# Shaping a nanobody against the subtilisin-like protease SBT3.6

The target is SBT3.6, a subtilisin-like protease from the plant order Lamiales. The sequence used may be just one of its domains.

Target sequence: MGYSETDINQLTGRPKSCKKSSNSVLDLNLPSITVPNLKGSVTITRTVTNVGDPNSKYEAVVVPPLGTVVKVNPKYLQFSPEVREMSFRVKITTLHKITTEYYFGSLSWSDGKHEVKIPISVRTEFPQVYGNN

Starting nanobody sequence: QVQLQESGGGLVQAGDSLRLSCTTSGSTFSRLIMGWFRQAPGEEREFGASIFNGGATEYADSVKGRFTISRDNAKNTVYLQMNSLKAEDTAVYYCAATLPDTQTPDGYADYWGQGTQVTVSS

Modelled complex:
């Protein structure tokens, strides 16, 4: 990871138009997933609210952070006028037992025309020391 | 605060069907992920089935095709229809609920019922 958040903020300045959430077809209660100390697996539950077409169906599209497996259930969210808020589970499992830097991925909900991306940041933590630290 | 109350357990013969019910107290049922776990004597509690507030379901391999979970949000009730019951399905069945927007270890639920006994004789 060669770039920092400070560098990105300086390039864009302080954004004067933060319209990401106001233009989204899904409203996110928690807009990102961060796991700073993954040791094996973790389960994250999240909730989204449909603020777009009342009758819509979204499919999960996952780009797992390097060295992880990310599973999402359900794979589809079917909204209706009666069901506008849905929860889903994200299970993140490390493939290695070594402490790493943050690696990045995403979970997107897509209906073919719109995409709502939830960034995923994972740092594995295995504080058991090898003698070489 | 969420309280869960199971009902519908009992003694049945192998091959029979049984329907469990779980009623919740509180105004948050429609947002909960509901599930059923079971615990046979001398064994750890194991996942059976879950249902999300939008109706999607999950099943353990041992019950797929025989058990069906469903929910009725108007009645704050989740059901487990158990068909083709086997002796190995004998267990205490627990209703469970998971709050939205949480990060938990695997196999945990936020609320548990008291359990209802299901006994399957051959």
């Amino acid at each position: 990871m060669g770039y920092s958040e400070t560098d990105i903020n300086q390039l864009t300045g302080r954004p004067k138009s933060c319209k990401k959430s106001s233009n989204s077809v899904l409203d996110l209660n928690l807009p990102s997933i961060t796991v700073p100390n993954l040791k094996g697996s973790v389960t994250i539950t999240r909730t989204v609210t449909n603020v777009g077409d009342p009758n819509s169906k979204y499919e999960a599209v996952v780009v797992p952070p390097l060295g992880t497996v990310v599973k999402v259930n359900p794979k589809y969210l079917q909204f209706s006028p009666e069901v506008r808020e849905m929860s889903f589970r994200v299970k993140i499992t490390t493939l290695h037992k070594i402490t790493t830097e943050y690696y990045f991925g995403s979970l997107s909900w897509s209906d073919g025309k719109h995409e709502v991306k939830i960034p995923i940041s994972v740092r594995t933590e295995f504080p058991q020391v090898y003698g070489n630290n | 605060q969420v309280q869960l109350q199971e009902s519908g357990g009992g003694l049945v013969q192998a091959g029979d069907s049984l329907r469990l019910s779980c009623t919740t107290s509180g105004s948050t049922f429609s947002r909960l992920i509901m599930g059923w776990f079971r615990q046979a004597p001398g064994e750890e509690r194991e996942f059976g089935a879950s249902i999300f507030n939008g109706g999607a379901t999950e099943y353990a391999d041992s019950v797929k095709g025989r058990f069906t979970i469903s929910r009725d949000n108007a009645k704050n009730t989740v059901y487990l229809q158990m068909n083709s019951l086997k002796a190995e399905d004998t267990a205490v069945y627990y209703c469970a609920a998971t709050l939205p927007d949480t990060q938990t270890p695997d196999g945990y639920a936020d609320y548990w019922g008291q359990g209802t006994q299901v006994t399957v004789s051959s």

The site consists mainly of target strands at Ser41–Thr47 and Glu85–Lys91, with Asn29, Leu30, Asn73 and Pro74 nearby. Numbering is sequential along each chain, not by an antibody scheme. Changed residues belong to the binder, and their contact partners to the target.

All structures and binding effects here are computed predictions, not experimental findings.

## I33K + D101E

Would the I33K + D101E mutant lose grip on the target?

Result: Yes, its predicted grip loosens, and its pose is uncertain. Ile33 in CDR1 rests against target Ser87 and Arg89, where lysine could meet charge repulsion. Asp101 in CDR3 hydrogen-bonds to target Asn29 and Thr47, and the longer glutamate may overshoot them. The starting design remains the running best.

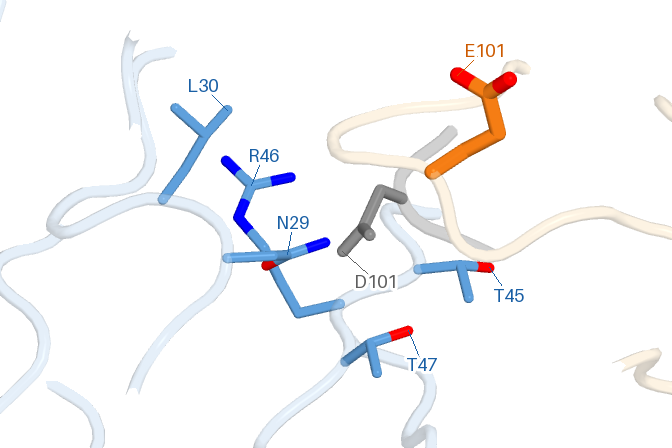
D101E near target Asn29, Thr45 and Thr47, with the old side chain gray, the new one orange and target residues blue. These views use one predicted model apiece and draw its polar contacts as dashes; some don't hold up in repeat predictions, and the text doesn't count them.

## T102N + T104I

Should I worry that T102N + T104I might wreck binding?

Result: No, it is predicted to enhance it. These CDR3 positions keep their backbone pairing with target Thr45 and Thr43, and Asn102 adds a bond to Thr45. Binder Leu99 and Pro100 gain backbone bonds to the same strand, although Asp101 and Asp106 each give up a bond. The loop may sit better along the strand. This becomes the running best.

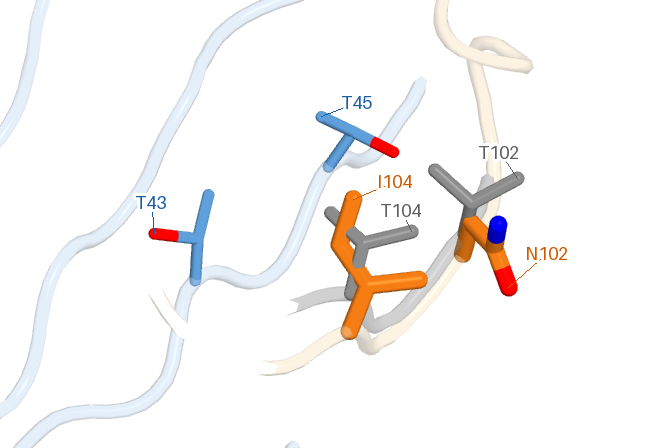
T102N + T104I beside target Thr43 and Thr45.

## E58S + D101Q

Does E58S + D101Q compromise binding?

Result: Yes, predicted binding is badly compromised, with no reliable pose. Glu58 in CDR2 hydrogen-bonds to target Asn73 and forms a salt bridge with Arg89. Serine is short and neutral, while glutamine at 101 is longer than aspartate and uncharged, so both polar anchors may suffer.

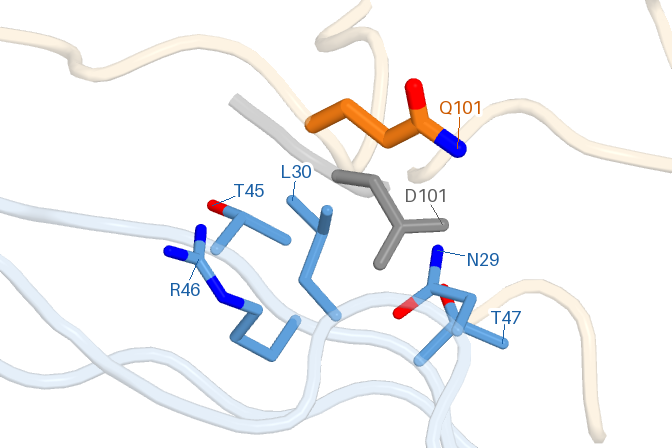
D101Q near target Asn29, Arg46 and Thr47.

## F52Y + T98N

How would F52Y + T98N change engagement with the target?

Result: It greatly strengthens predicted engagement. Tyr52 in CDR2 keeps the ring's contacts with target Asn73, Pro74, Phe88 and Arg89, loses Ser87, and adds a hydrogen bond to the Asn73 backbone. In CDR3, Thr98 only grazes target Thr45 and Arg89, whereas Asn98 lies against the first and hydrogen-bonds to the second. Either new bond could contribute, and both changes enter the running best.

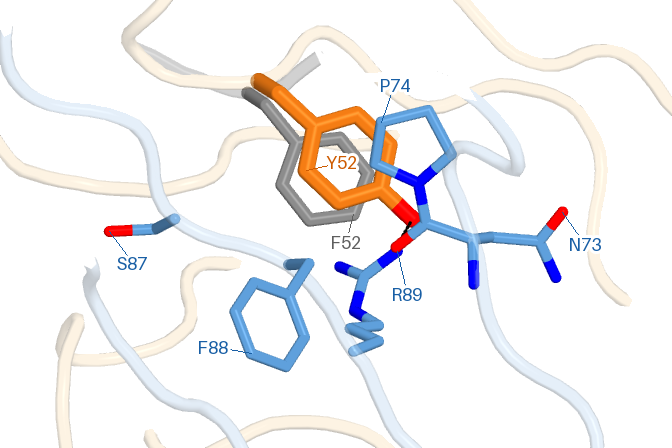
F52Y among target Asn73, Pro74, Phe88 and Arg89.

## I104T + Y108F

Does I104T + Y108F weaken or strengthen the association?

Result: It weakens it in the model. Position 104 pairs with the target Thr43 backbone either way, and neither ring at 108 makes lasting contact, so these positions explain little directly. Binder Leu99 and Pro100 lose their backbone bonds to the target while Asp101 regains one, suggesting that CDR3 shifts.

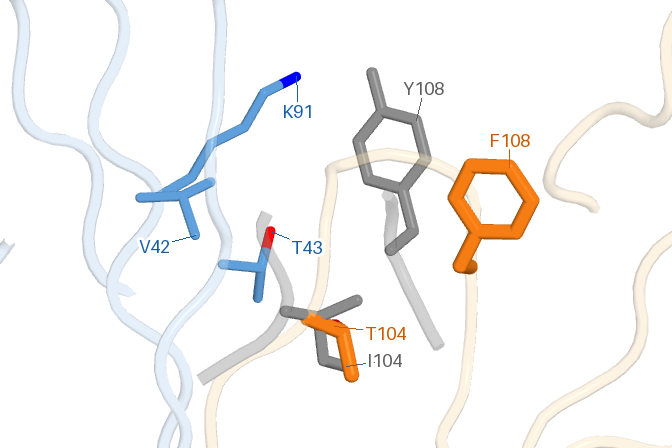
I104T + Y108F with target Val42, Thr43 and Lys91.

## R31N + E58L + Q103L

Compared with the running best, does R31N + E58L + Q103L improve binding?

Result: No, predicted binding declines sharply, and the pose is unresolved. Asparagine cannot keep the salt bridge from CDR1's Arg31 to target Glu85, nor leucine the hydrogen bond from Glu58 to target Asn73. Leucine might suit Gln103's neighbors, target Val42 and Ile44, but any benefit is hidden.

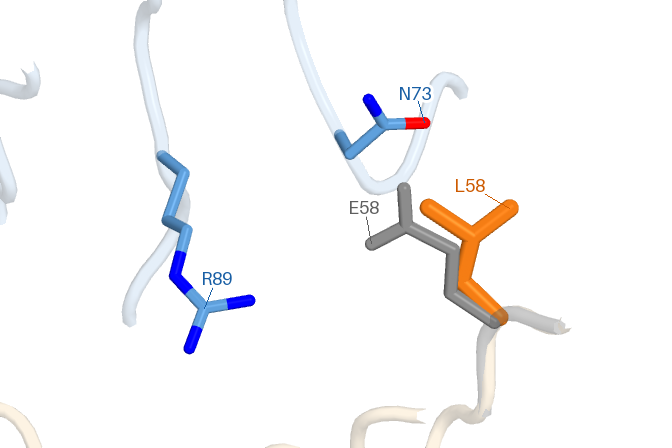
E58L, laid onto the earlier design's pose, near target Asn73 and Arg89.

## L99F + G107D

Would the L99F + G107D mutant lose grip on the target?

Result: Yes, its predicted grip loosens greatly, leaving no dependable pose. Leu99 bonds to target Thr45 through its backbone, and Gly107 just brushes target Thr43. Those contacts do not explain the loss, though larger side chains may distort CDR3.

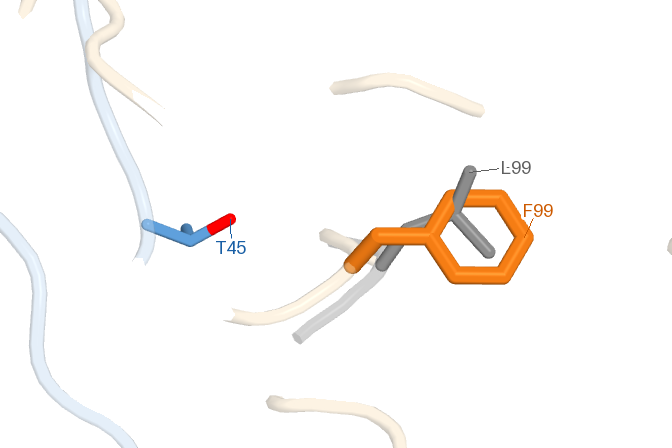
L99F, laid onto the earlier design's pose, beside target Thr45.

## G54L + D101E + P105Q

Is there reason to fear that G54L + D101E + P105Q wrecks binding?

Result: Yes, binding is predicted to worsen greatly, and placement is uncertain. Gly54 in CDR2 skims target Val83 and Met86, and Pro105 in CDR3 skims Ser41 and Val42. Replacing glycine and proline may reshape the loops, while glutamate may misplace the carboxylate that serves target Asn29 and Thr47.

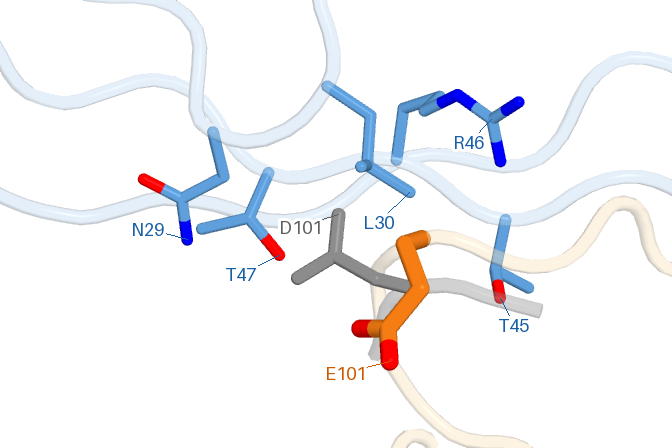
D101E, laid onto the earlier design's pose, near target Asn29 and Thr47.

## Y52F + N102T + Y108F

Tell me whether Y52F + N102T + Y108F compromises binding.

Result: It does, severely, in the prediction. Phe52 keeps the ring contacts but loses the bond to the target Asn73 backbone. Thr102 loses the extra bond to target Thr45, and binder Leu99 and Pro100 lose backbone bonds too. Position 108 still lacks a stable partner. Undoing these earlier gains probably outweighs the bonds that binder Asp101 and Asp106 recover.

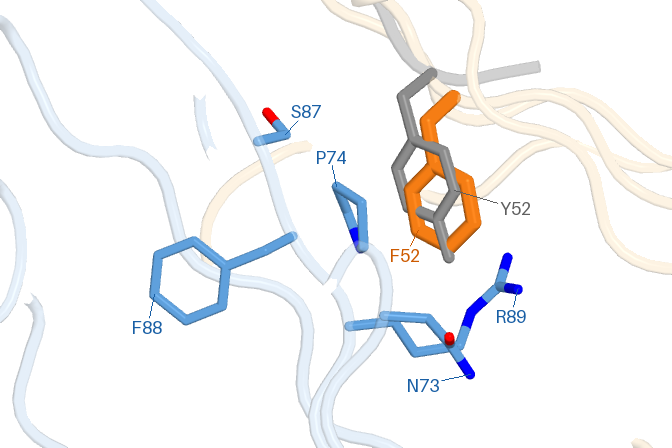
Y52F among target Asn73, Pro74, Phe88 and Arg89.

## S50D + D101V + I104T

What would S50D + D101V + I104T do to engagement?

Result: It greatly weakens predicted engagement. Asp50 in CDR2 turns serine's hydrogen bond with target Arg89 into a salt bridge, but binder Asn98 loses its bond to that arginine. Thr104 keeps its backbone pairing. Nonpolar Val101 merely touches target Asn29, giving up aspartate's bonds to Asn29, Thr45 and Thr47, which is probably the main cost.

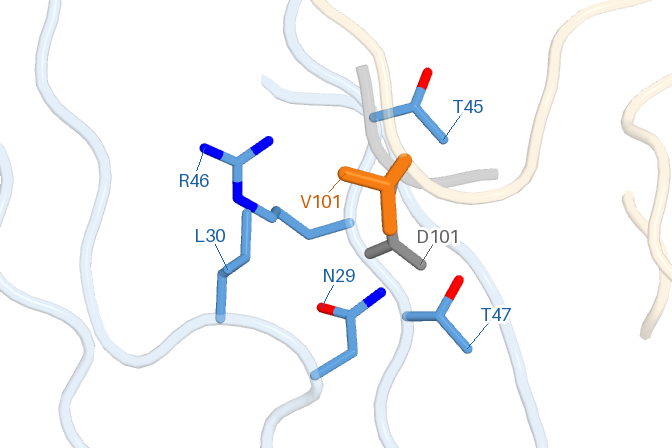
D101V near target Asn29, Thr45 and Thr47.

## R31Q + I33W + D101E

Is the association weaker or stronger with R31Q + I33W + D101E?

Result: Much weaker by prediction, with no trustworthy pose. Gln31 lacks the charge to pair with target Glu85. Tryptophan may be too bulky for Ile33's place against target Thr45, Ser87 and Arg89, and Glu101 may again reach too far.

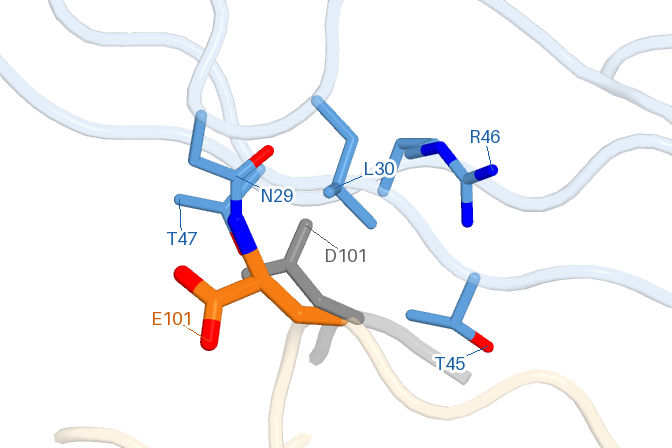
D101E near target Asn29, Leu30 and Thr47.

## R31K + G54R + P100Y

Does R31K + G54R + P100Y bind better than the running best?

Result: No, predicted binding falls steeply, and the pose is doubtful. Lys31 keeps the charge that pairs with target Glu85, though with less reach. Arginine adds bulk at Gly54, and losing Pro100's rigid ring may unsettle its backbone bonds to target Arg46 and Thr47.

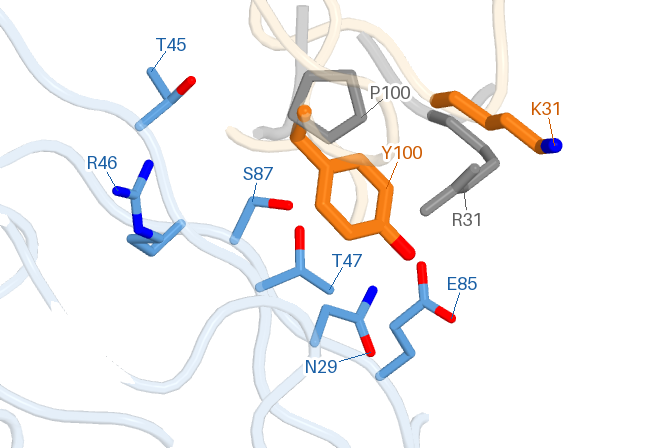
P100Y + R31K, laid onto the earlier design's pose, near target Arg46, Thr47 and Glu85.

## E58Q + L99H

If E58Q + L99H were made, would it lose grip?

Result: Yes, a far looser grip is predicted, without a settled pose. Glutamine could still hydrogen-bond to target Asn73, but it removes a negative charge near Arg89. Histidine, like phenylalanine before it, may disturb the backbone bond from position 99 to target Thr45.

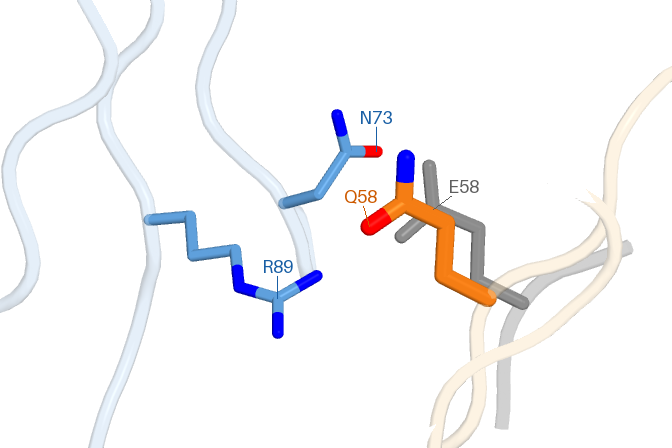
E58Q near target Asn73 and Arg89.

## E58S + Y108H

Might E58S + Y108H wreck binding?

Result: Yes, binding is predicted to be much worse. Ser58 loses glutamate's hydrogen bond to target Asn73 and hardly reaches that residue. Neither tyrosine nor histidine at 108 holds a target contact, so position 58 is the likelier cause, though it is not tested alone.

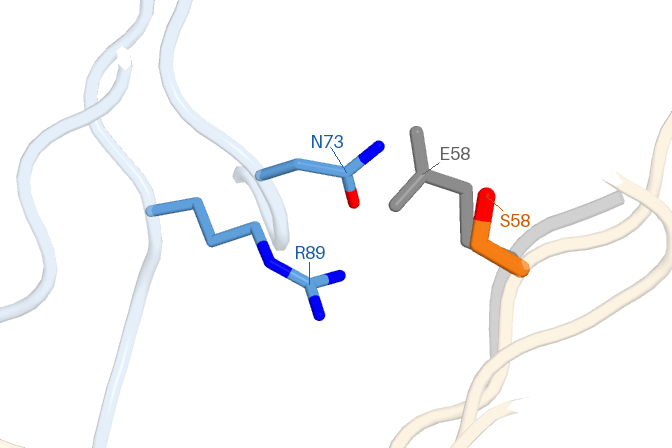
E58S near target Asn73 and Arg89.

## E58W + G107K + Y108S

Is binding compromised by E58W + G107K + Y108S?

Result: Yes, heavily in the model, which cannot place the binder reliably. Tryptophan puts a large neutral ring where the carboxylate meets target Asn73. Lys107 adds bulk near target Thr43, and Ser108 removes a ring that may support CDR3.

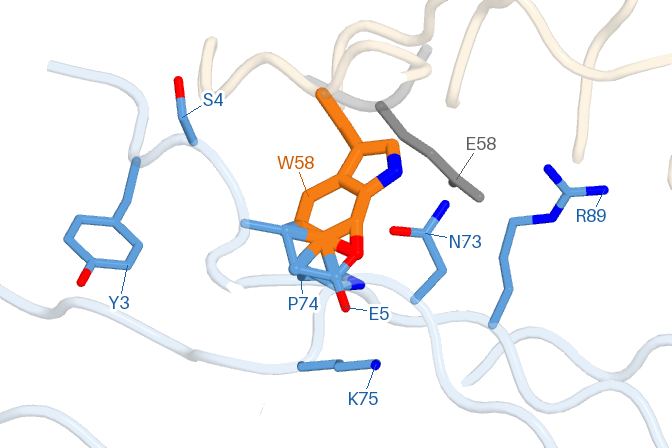
E58W near target Asn73, Pro74, Lys75 and Arg89.

## N53K + I104T + D106N

How would N53K + I104T + D106N alter engagement?

Result: It strengthens predicted engagement. In CDR2, Asn53 hydrogen-bonds to the target Ser87 backbone. Lys53 pairs with Ser87 backbone to backbone and lies against Glu85, whose opposite charge may help. Thr104 and Asn106 preserve backbone pairing with target Thr43 and Ser41. Binder Gln103 gains a bond to the target Thr34 backbone, while Pro100 loses its backbone bonds. No change can be credited alone, and all three enter the running best.

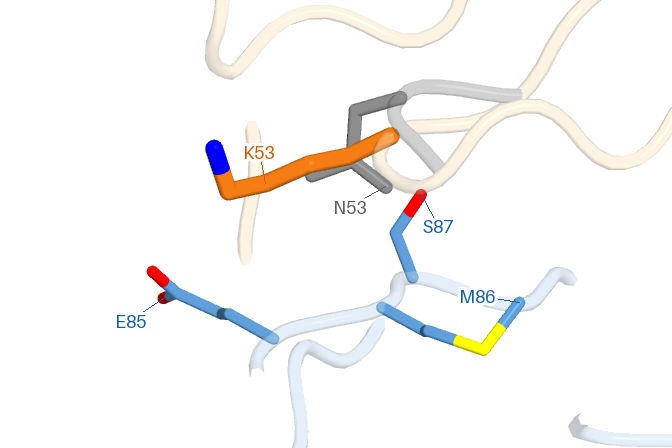
N53K beside target Glu85, Met86 and Ser87.

## Y52I + D101E

Does Y52I + D101E weaken or strengthen the association?

Result: It is predicted to weaken it greatly, with the pose in doubt. Isoleucine lacks both the ring that spans target Asn73, Pro74 and Phe88 and the hydroxyl that can bond to Arg89, Tyr52's current partner. Glu101 may again fit poorly between target Asn29 and Thr47.

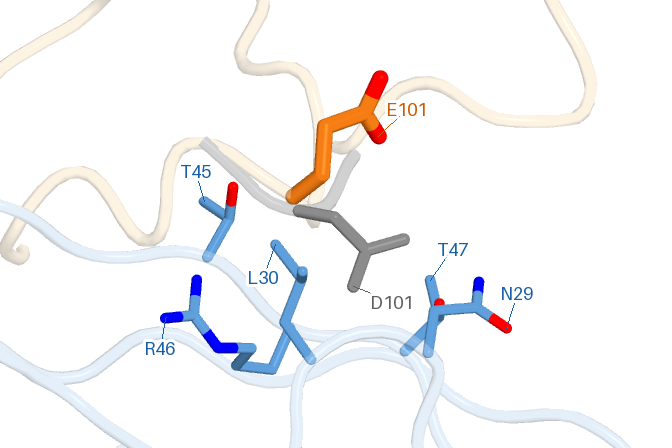
D101E, laid onto the earlier design's pose, near target Asn29 and Thr47.

## I33D + Q103S

Against the running best, does I33D + Q103S improve binding?

Result: No, predicted binding drops markedly, and no firm pose emerges. Aspartate puts a charge where binder Ile33 nestles against target Thr45 and Ser87. Serine is probably too short to copy Gln103's contact with target Ile44 and its bond to the Thr34 backbone.

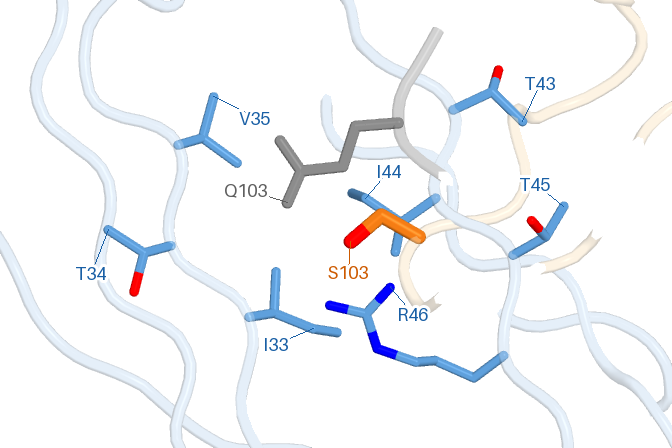
Q103S, laid onto the earlier design's pose, near target Thr34 and Ile44.

## What this target wants from a binder

The best design carries F52Y + N53K + T98N + T102N + D106N, with position 104 back at threonine. It is predicted to bind far better than the start, with a confidently modelled interface.

Final sequence: QVQLQESGGGLVQAGDSLRLSCTTSGSTFSRLIMGWFRQAPGEEREFGASIYKGGATEYADSVKGRFTISRDNAKNTVYLQMNSLKAEDTAVYYCAANLPDNQTPNGYADYWGQGTQVTVSS

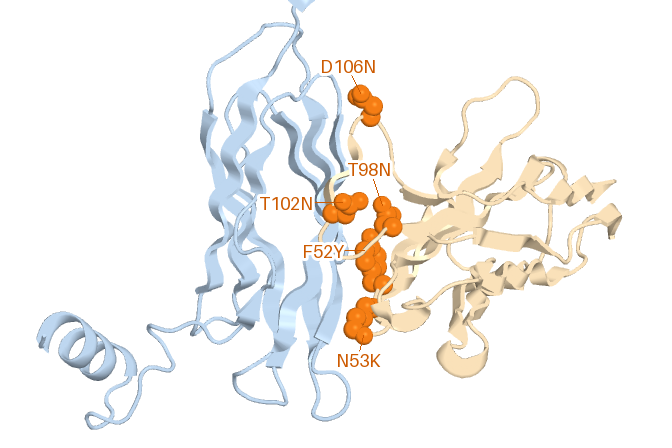
The final complex, with the target pale blue, the binder pale orange and side chains that differ from the start as orange spheres.

The predictions favor a CDR3 that runs along the target strand, using the backbones of binder Leu99, Asp101, Asn102, Thr104, Asn106 and Gly107 to bond with target Ser41, Thr43 and Thr45. They favor a short carboxylate at 101 for target Asn29 and Thr47, and a long polar Gln103 reaching the Thr34 backbone. Binder Tyr108 finally engages target Lys91.

Around target Arg89, they favor hydrogen-bonding partners at binder Ser50, Tyr52 and Asn98, plus an acidic Glu58 that also holds target Asn73. Tyr52's ring covers target Pro74 and Phe88, Lys53 suits target Glu85, and binder Ile33 supplies a compact nonpolar contact.

The predictions argue against replacing binder Asp101 or Glu58, adding charge or bulk at 33, enlarging Gly54 or Gly107, putting a ring at 99, or replacing the CDR3 prolines. Every mutant combines changes, so these preferences are inferences, best supported at 58 and 101, where varied replacements all accompany weaker predicted binding.